What makes a nanobody grip a YdhG-like domain? Questions and answers on one design run

The target is a YdhG-like domain-containing protein from the bacterium Larkinella, and the sequence shown may be only one domain of it. The binder is a nanobody, a single antibody domain that usually grips with three loops, CDR1, CDR2 and CDR3.

Target sequence: MTVDEYINRQTPEIHRLLDHIRRLILEAAPRIQEKINWGVPFYSHKGQLCYLNPLRSSEVAVDLCFLRGYELTNAQNVLENRGRRTVRSLVIRAGEVNEELIRELLQEAIQLNETSKEKPATFQRKRD

Starting binder sequence: EVQLVESGGGLVQAGESLRLSCAASGSLSDFYTVGWYRQPPGKQREGVAAIIDDDVILYAESVKGRFAISKANAKNTVYLQMNSLRPEDTAVYYCKVDYGTRGYWGQGTQVTVSS

Predicted starting complex, target first:
């Protein structure tokens, strides 16, 4: 299943919201990779970047989830922790798409992947 | 270095169950995502199930309600319980773990479901 096919199967309002956020993601850097993974749109740029999770509720909303969210500054204080160790996310509601904010978050996440390469061997395993 | 070894694959009849295991040589608690992928014959590899951040569990639409992912951090093992198997579930199944910009893959285990 392609991301186009996935989006086309959504309700019209979720479809439009997903298309809007998708455009912002794909514009954020050249050659961002896009795939359906584990039933949702996943994005990568030199590693895992983010995924889009439409919320199952009466609201028209999409959760924009940053896989390395804990390493982001969250200077705007808009990314939710929800007791998660690494993922931080922003719930984006129809009619409330703040493009400048989303672009800022995406740029920081992209820079993180571009500058933060492989973990050193000592990180992978620590002995007592 | 992390090594991943899958096991539990085999030949089964449609409607039967299998449980796949993925043993890691390192600590699973250090990884952001732990998941299963599969590669059906002649097709691209696709994500089947993942545990993200020990919290969020995601499934491919084709396996929701039939497959269950879990992990035991104390045993450094990831599991995939596969119920109500169908011929289209035939694939090589791989586990994968990710942290930062790096991912580690297992060698894969074959699952064949006959009609």
């Amino acid at each position: 299943m392609t991301v186009d096919e996935y989006i086309n199967r959504q309700t019209p309002e979720i479809h439009r919201l997903l298309d809007h956020i998708r455009r912002l993601i794909l514009e954020a850097a050249p050659r961002i990779q896009e795939k359906i993974n584990w039933g949702v749109p996943f994005y990568s740029h030199k590693g895992q970047l983010c995924y889009l999770n439409p919320l199952r509720s009466s609201e028209v909303a999409v959760d924009l989830c940053f896989l390395r969210g804990y390493e982001l500054t969250n200077a705007q204080n808009v990314l939710e922790n929800r007791g998660r160790r690494t993922v931080r996310s922003l719930v984006i509601r129809a009619g409330e798409v703040n493009e400048e904010l989303i672009r800022e978050l995406l740029q920081e996440a992209i820079q993180l992947n571009e500058t933060s390469k492989e973990k050193p061997a000592t990180f992978q395993r620590k002995r007592d | 270095e992390v090594q991943l070894v899958e096991s539990g694959g085999g030949l089964v009849q449609a409607g039967e169950s299998l449980r796949l295991s993925c043993a890691a040589s390192g600590s699973l608690s250090d990884f952001y995502t732990v998941g299963w992928y599969r590669q059906p014959p002649g097709k691209q590899r696709e994500g089947v199930a993942a545990i993200i951040d020990d919290d969020v569990i995601l499934y491919a639409e084709s396996v929701k309600g039939r497959f269950a992912i879990s992990k035991a951090n104390a045993k450094n093992t990831v599991y995939l319980q596969m119920n109500s198997l169908r011929p289209e579930d035939t694939a090589v199944y791989y586990c994968k773990v990710d942290y930062g910009t790096r991912g580690y893959w297992g060698q894969g285990t074959q699952v064949t479901v006959s009609s």

Residues are numbered sequentially along each chain shown, not by an antibody scheme. The site on the target combines exposed aromatic residues (Trp38, Tyr51, Phe123) with a positively charged, polar stretch at Arg84, Arg85 and Thr86. In the starting binder, CDR2 covers much of this: Leu58 rests on the target's Trp38, Val40 and Phe42, while Asp53 holds Arg84, Arg85 and Thr86. Everything here, structures and outcomes alike, comes from computer prediction; no binding has been measured in a laboratory. Each candidate applies its swaps to the running best, which at first is the starting binder.

How does Asp30→Ile + Leu58→Ile + Tyr99→Gln, with one swap in each CDR, look for binding? Poor; binding is predicted to deteriorate, so the starting binder stays the running best. Before the swaps, Asp30 only grazes the target's Arg85 and Phe123, Leu58 sits against Trp38, Val40 and Phe42, and Tyr99 lies on Phe123. The model finds no reliable placement for the variant, so its new contacts are unknown. Isoleucine is as greasy as leucine but branches closer to the backbone, which may suit the pocket less well.

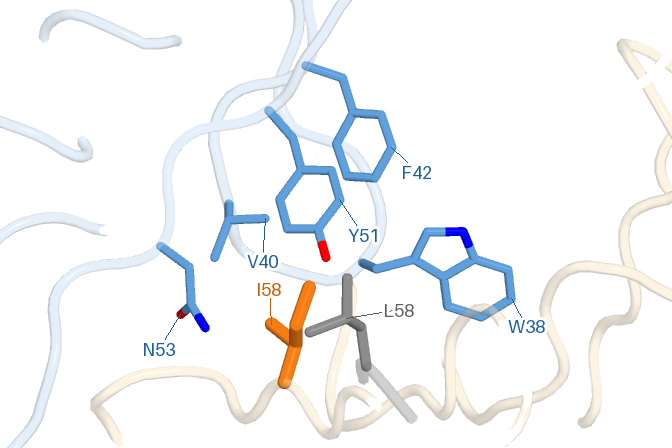
Leu58→Ile beside the target's Trp38, Val40, Phe42, Tyr51 and Asn53, with the old side chain gray, the new one orange and the target's residues blue. Throughout, dashed lines are the polar contacts of just the one model drawn; a bond that most other predictions lack is treated as absent in the text.

If Tyr99→Trp + Arg102→Lys were made in CDR3, would you call the result a stronger or weaker binder? Neither; it is predicted to be comparable to before, and the running best is unchanged. Tyr99 rests on the target's Phe123, whereas Trp99 settles on Lys119, Pro120 and Ala121. Arg102 merely brushes Glu118, and Lys102 lies against Ala121 instead. One set of modest contacts seems to replace another.

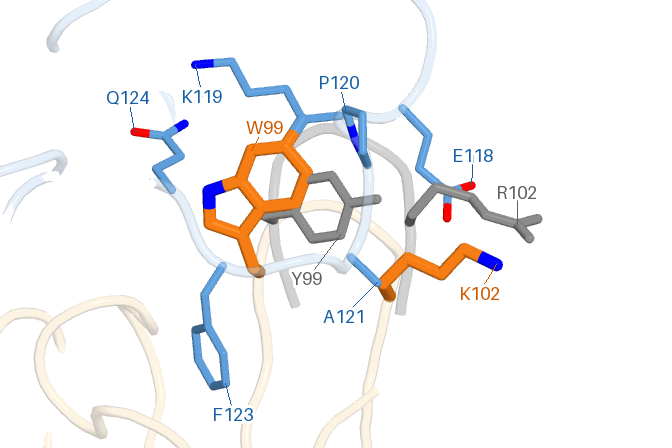
Tyr99→Trp and Arg102→Lys near the target's Glu118, Lys119, Pro120, Ala121 and Phe123.

What happens to binding in the Phe31→Tyr + Leu58→Tyr variant, which alters CDR1 and CDR2? It likely stays put, and the running best stands. Phe31 has only a slight touch on the target's Arg85; Tyr31 lies on Thr86. Tyr58 keeps Trp38 and adds Gly39 but gives up Val40 and Phe42. The binder also shifts: Asp30 gains a salt bridge with Arg85, while Ser29 loses its backbone hydrogen bond to that residue and Tyr32 leaves Thr86. The gains and losses may roughly cancel.

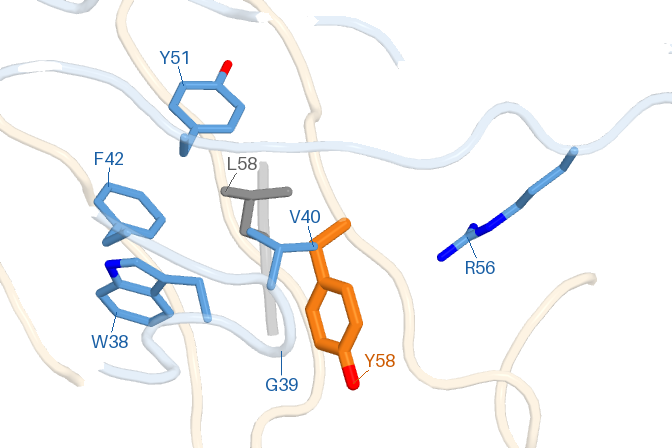
Leu58→Tyr beside the target's Trp38, Gly39, Val40, Phe42 and Tyr51.

What's Ile52→Leu + Tyr59→Met + Asp98→Gln, two swaps in CDR2 and one in CDR3, likely to do to binding? Likely diminish it, so none of the three is kept. Ile52 lies on the target's Tyr51, Tyr59 just reaches Trp38 and Gly39, and Asp98 has no lasting contact. The variant has no trustworthy modelled position, and the old contacts don't show which swap matters.

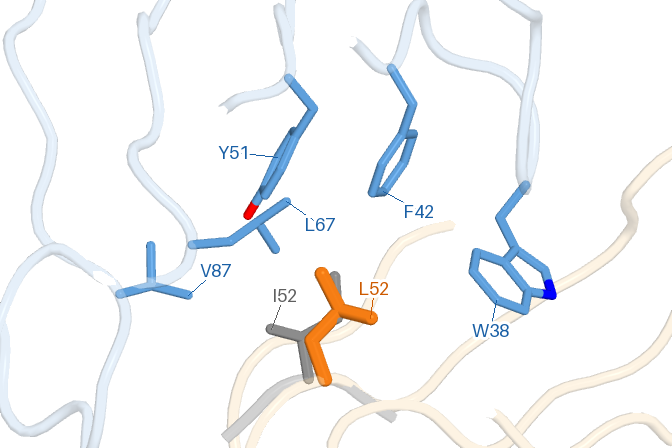
Ile52→Leu near the target's Trp38, Phe42, Tyr51, Leu67 and Val87.

If Asp53→Tyr + Leu58→His + Asp98→Asn went into the binder, would the complex with the target be more or less stable? Less stable, by prediction, and the running best remains as it was. Asp53 is a busy CDR2 residue: it lies against the target's Arg84, Arg85 and Thr86, and its side chain hydrogen-bonds to Thr86 and to the backbone of Thr86 and Val87. Tyrosine has no negative charge to offer the arginines, a likely part of the cost, though the other swaps may share it. The variant's own contacts can't be read with confidence.

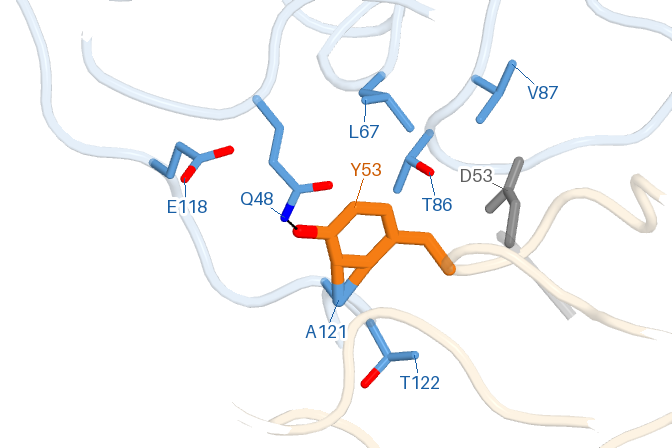
Asp53→Tyr among the target's Gln48, Leu67, Thr86, Val87 and Glu118.

Does Ala50→Leu + Asp55→Asn + Tyr99→Asp make this binder stickier to the target? No, it is predicted to be less sticky, and the running best holds. Small Ala50 sits on the target's Trp38, Asp55 on Arg84, and Tyr99 on Phe123. No dependable pose emerges for the variant. Asparagine removes a negative charge beside Arg84, which may hurt, but the three effects can't be separated.

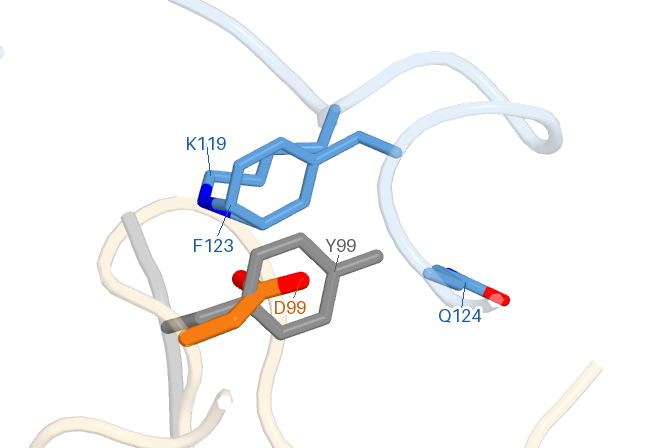
Tyr99→Asp near the target's Lys119, Phe123 and Gln124, with the variant laid onto the earlier design's pose.

How does Asp30→Val + Leu58→Trp + Arg102→Ile look for binding? Unremarkable, with binding predicted to be unchanged, so the starting binder is still the one to beat. Val30 lies on the target's Arg85 and Phe123, Trp58 on Trp38 and Gly39, and Ile102 on Pro120. As the binder shifts, Val2 and Phe31 reach Phe123 and Tyr32 reaches Leu67. Asp53, however, loses its contact with Arg85 and its hydrogen bonds to Thr86. Extra greasy contact may be paying for lost polar contact.

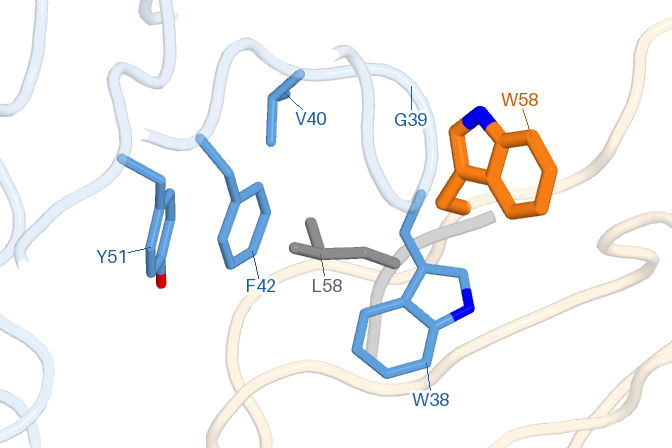
Leu58→Trp beside the target's Trp38, Gly39, Val40, Phe42 and Tyr51.

If Asp53→Thr + Asp55→Ala were made, both in CDR2, would you call the result a stronger or weaker binder? Weaker, by prediction, and neither swap is carried forward. Asp53 serves the target's Arg84, Arg85, Thr86 and Val87, and Asp55 lies on Arg84. Both swaps delete a negative charge beside positive arginines, the likeliest reason for the drop, although the variant's placement is too uncertain to inspect.

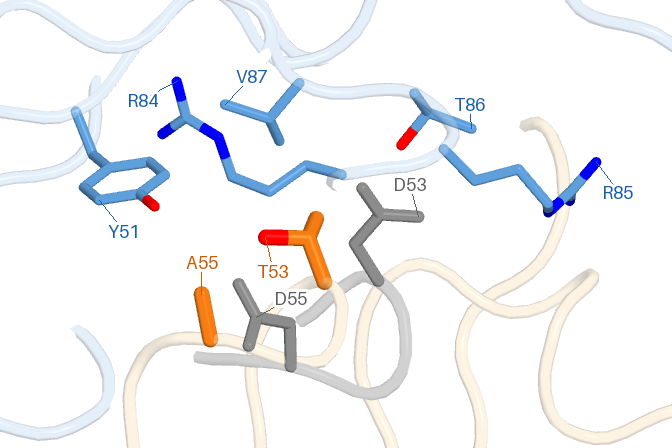
Asp53→Thr and Asp55→Ala near the target's Tyr51, Arg84, Arg85, Thr86 and Val87.

What happens to binding in the Ser29→Thr + Tyr32→Ile + Leu58→Val variant? It likely goes down, leaving the running best in place. In CDR1, the backbone of Ser29 hydrogen-bonds to the target's Arg85 and Tyr32 lies on Thr86; in CDR2, Leu58 covers Trp38, Val40 and Phe42. The model can't place the variant reliably. Valine is shorter than leucine and may fill less of the greasy patch, but the blame can't be assigned.

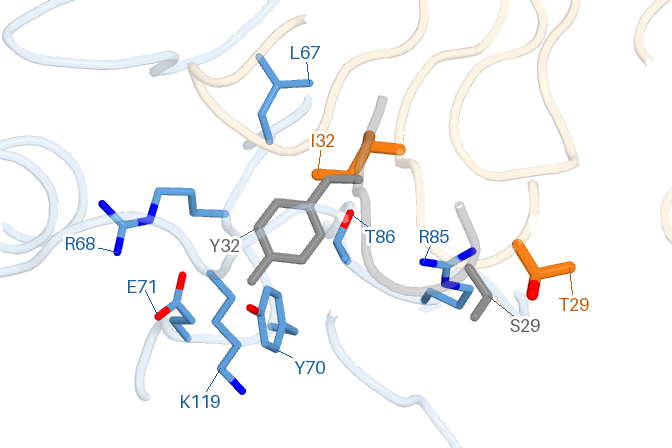
Ser29→Thr and Tyr32→Ile around the target's Leu67, Arg68, Tyr70, Arg85 and Thr86.

What's Phe31→Leu + Val56→Tyr + Gly100→Leu, one swap per CDR, likely to do to binding? Likely diminish it, so the running best is kept. All three original residues touch the target only lightly: Phe31 at Arg85, Val56 at Tyr51 and Gly100 at Gln48. With so little contact to lose and no firm pose for the variant, the contacts don't explain the drop.

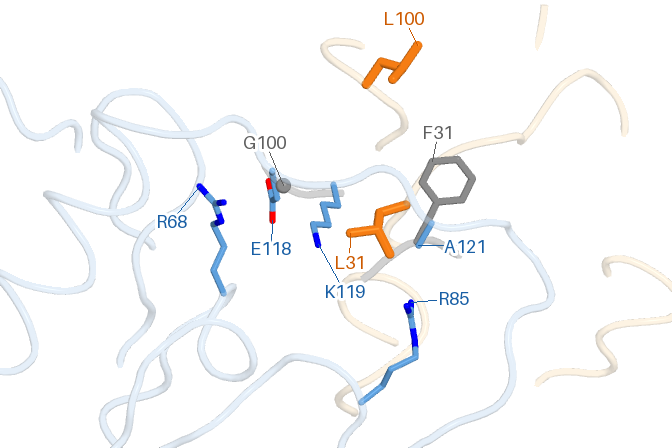
Phe31→Leu and Gly100→Leu near the target's Arg68, Arg85, Glu118, Lys119 and Ala121.

If Ser29→Trp + Leu58→Val + Tyr99→Leu went into the binder, would the complex with the target be more or less stable? Less stable, the prediction says, and the running best does not move. The old contacts at stake are the Ser29 backbone hydrogen bond to the target's Arg85, Leu58's greasy contacts around Trp38, and Tyr99's hold on Phe123. Leucine lacks tyrosine's aromatic ring, but with three swaps and no settled pose, the cause stays open.

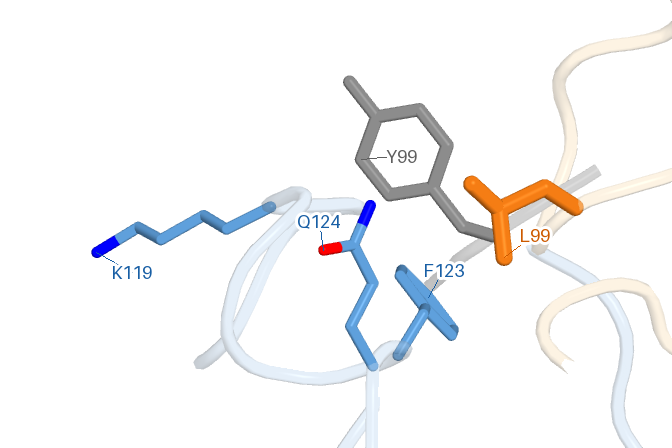
Tyr99→Leu near the target's Lys119, Phe123 and Gln124.

Does Thr33→Trp + Tyr99→Asn make this binder stickier to the target? No, it is predicted to be about equally sticky, and the running best stays. Thr33, in CDR1, has no steady contact, but Trp33 lies on the target's Trp38 and Gln48. Asn99 loses Tyr99's contact with Phe123. The new aromatic contact may make up for the lost one.

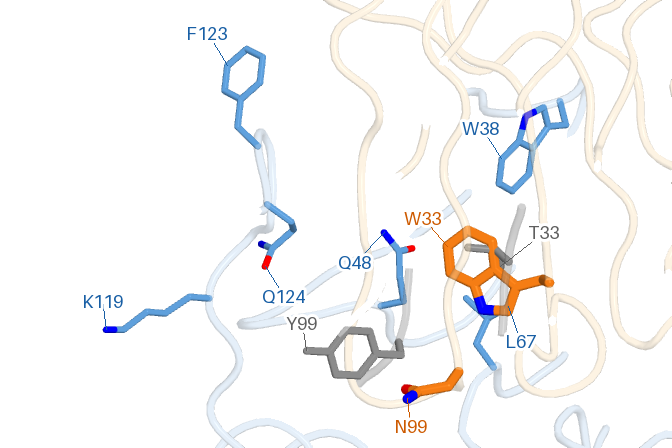
Thr33→Trp and Tyr99→Asn among the target's Trp38, Gln48, Leu67, Lys119 and Phe123.

How does Tyr32→Phe + Thr33→Asp + Thr101→Ser look for binding? Poor; binding is predicted to deteriorate, and the swaps are set aside. Tyr32 lies on the target's Thr86, Thr101 on Gly47, and Thr33 touches nothing steadily. Phe32 lacks tyrosine's hydroxyl and Asp33 brings in a charge, yet without a confident pose neither can be singled out.

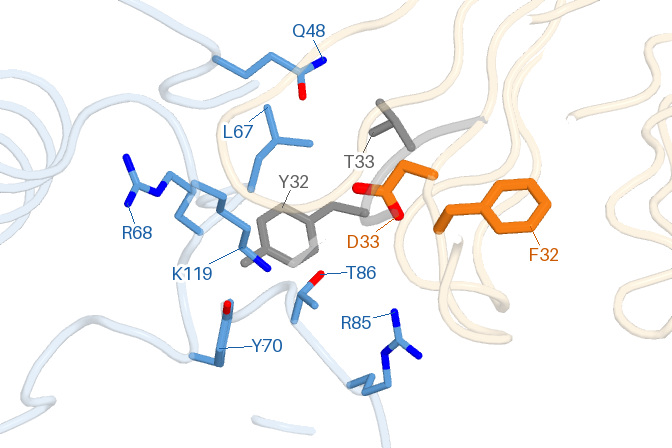
Tyr32→Phe and Thr33→Asp near the target's Gln48, Leu67, Tyr70, Arg85 and Thr86, with the variant laid onto the earlier design's pose.

If Asp98→Glu + Gly100→Arg + Thr101→Arg were made, all in CDR3, would you call the result a stronger or weaker binder? Stronger, and by a large predicted margin; this candidate becomes the running best. The binder shifts. Arg101 trades Thr101's contact with the target's Gly47 for a hydrogen bond to Ser116, contact with Glu118 and backbone pairing with Lys119. Glu98 only brushes Gln48, and Arg100 has no steady contact. Arginine's positive charge probably suits Glu118, although Arg101 also lies near the like-charged Arg68. The three swaps still share the credit.

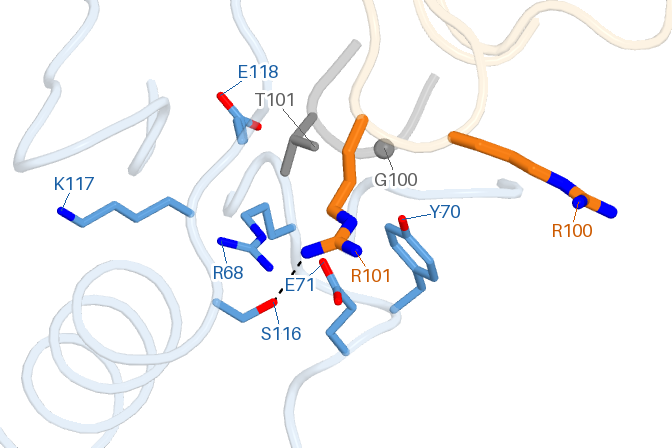
Gly100→Arg and Thr101→Arg near the target's Arg68, Tyr70, Glu71, Ser116 and Glu118, with the old binder laid onto the new pose.

What happens to binding in the variant that adds Asp30→Phe + Val56→Thr to this new running best? It likely goes up, again by a large margin, and both swaps are carried forward. Asp30 just touches the target's Arg85; Phe30 hydrogen-bonds to it through its backbone. Thr56 still only grazes Tyr51. After a shift, Arg100 reaches Pro120 and Arg101's backbone bonds to Glu118, but Arg101 loses its links to Ser116 and Lys119. These mixed changes don't explain so large a gain.

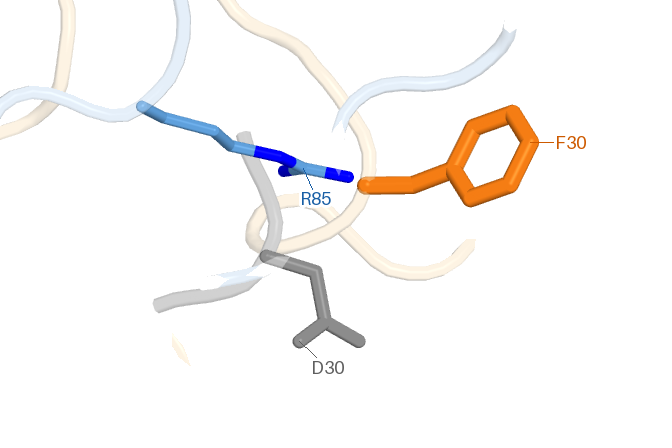
Asp30→Phe beside the target's Arg85.

What's Phe31→Asp + Arg102→Tyr, on top of the swaps now in place, likely to do to binding? Likely enhance it, by a clear predicted step, and the result becomes the running best. Asp31, like Phe31 before it, touches the target only lightly, now at Tyr70 and Thr86. Arg102 has no steady contact, whereas Tyr102 lies on Glu118, Lys119 and Pro120, and its side chain hydrogen-bonds to the backbone of Lys117. Tyrosine offers a ring and a polar group without adding positive charge beside the lysines, a plausible benefit. Phe30 also settles onto Arg85 and Thr86, so the gain can't be pinned on one swap.

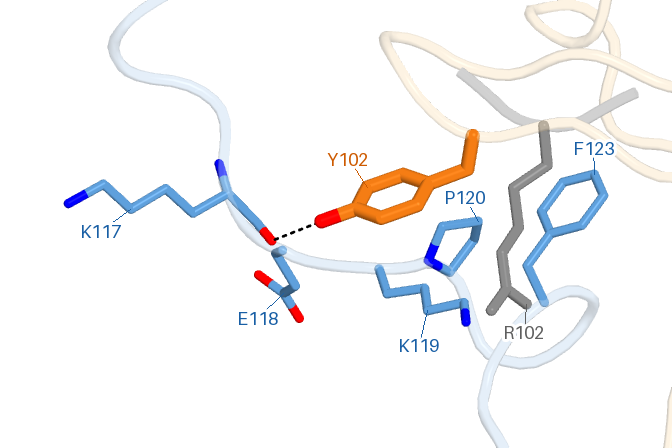
Arg102→Tyr near the target's Lys117, Glu118, Lys119, Pro120 and Phe123.

That last candidate is the best overall, with a predicted gain over the starting binder that is large. It carries Asp30→Phe + Phe31→Asp + Val56→Thr + Asp98→Glu + Gly100→Arg + Thr101→Arg + Arg102→Tyr.

Final binder sequence: EVQLVESGGGLVQAGESLRLSCAASGSLSFDYTVGWYRQPPGKQREGVAAIIDDDTILYAESVKGRFAISKANAKNTVYLQMNSLRPEDTAVYYCKVEYRRYGYWGQGTQVTVSS

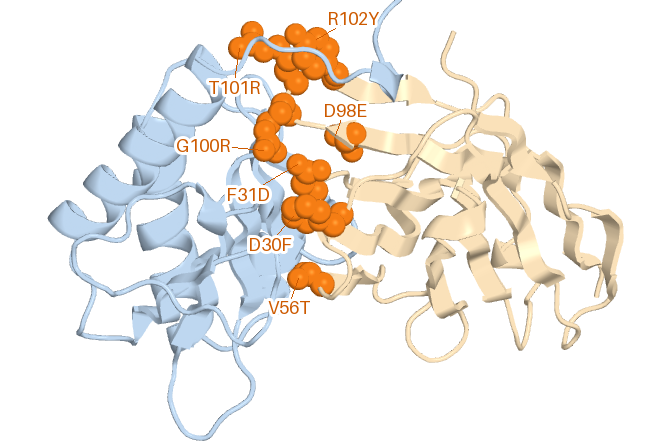
The whole final complex, with the target pale blue, the binder pale orange and the side chains that differ from the start shown as orange spheres.

What, then, does this target want from a binder? The predictions favor keeping acids in CDR2 opposite the target's arginines. In the final model, Asp53 holds Arg85, Thr86 and Val87, and Asp54 forms a salt bridge with Arg85. Every candidate that replaces Asp53 or Asp55 is predicted to be weaker, though always alongside other swaps. Around Trp38 and Tyr51, they favor a greasy or aromatic residue at position 58: leucine is kept, tyrosine and tryptophan appear in comparable candidates, and isoleucine, valine and histidine appear only in weaker ones.

In CDR3, they favor arginine at 100 and 101 and tyrosine at 102. In the final model, Arg100 pairs with Glu71 despite lying near Arg68, Arg101 reaches the backbone of Asn113, Glu114 and Ser116, and Tyr102 covers Glu118, Lys119 and Pro120. In CDR1, Phe30 rests on Arg85 and Thr86, while Tyr32 contacts Pro120 and Thr122; both replacements tried for Tyr32 come in weaker candidates. Position 99 is less clear, since tryptophan and even asparagine appear in comparable candidates. What to avoid, on this evidence, is stripping the acids from CDR2 or putting a branched residue at 58. Because swaps were always tested together, these are leanings rather than rules.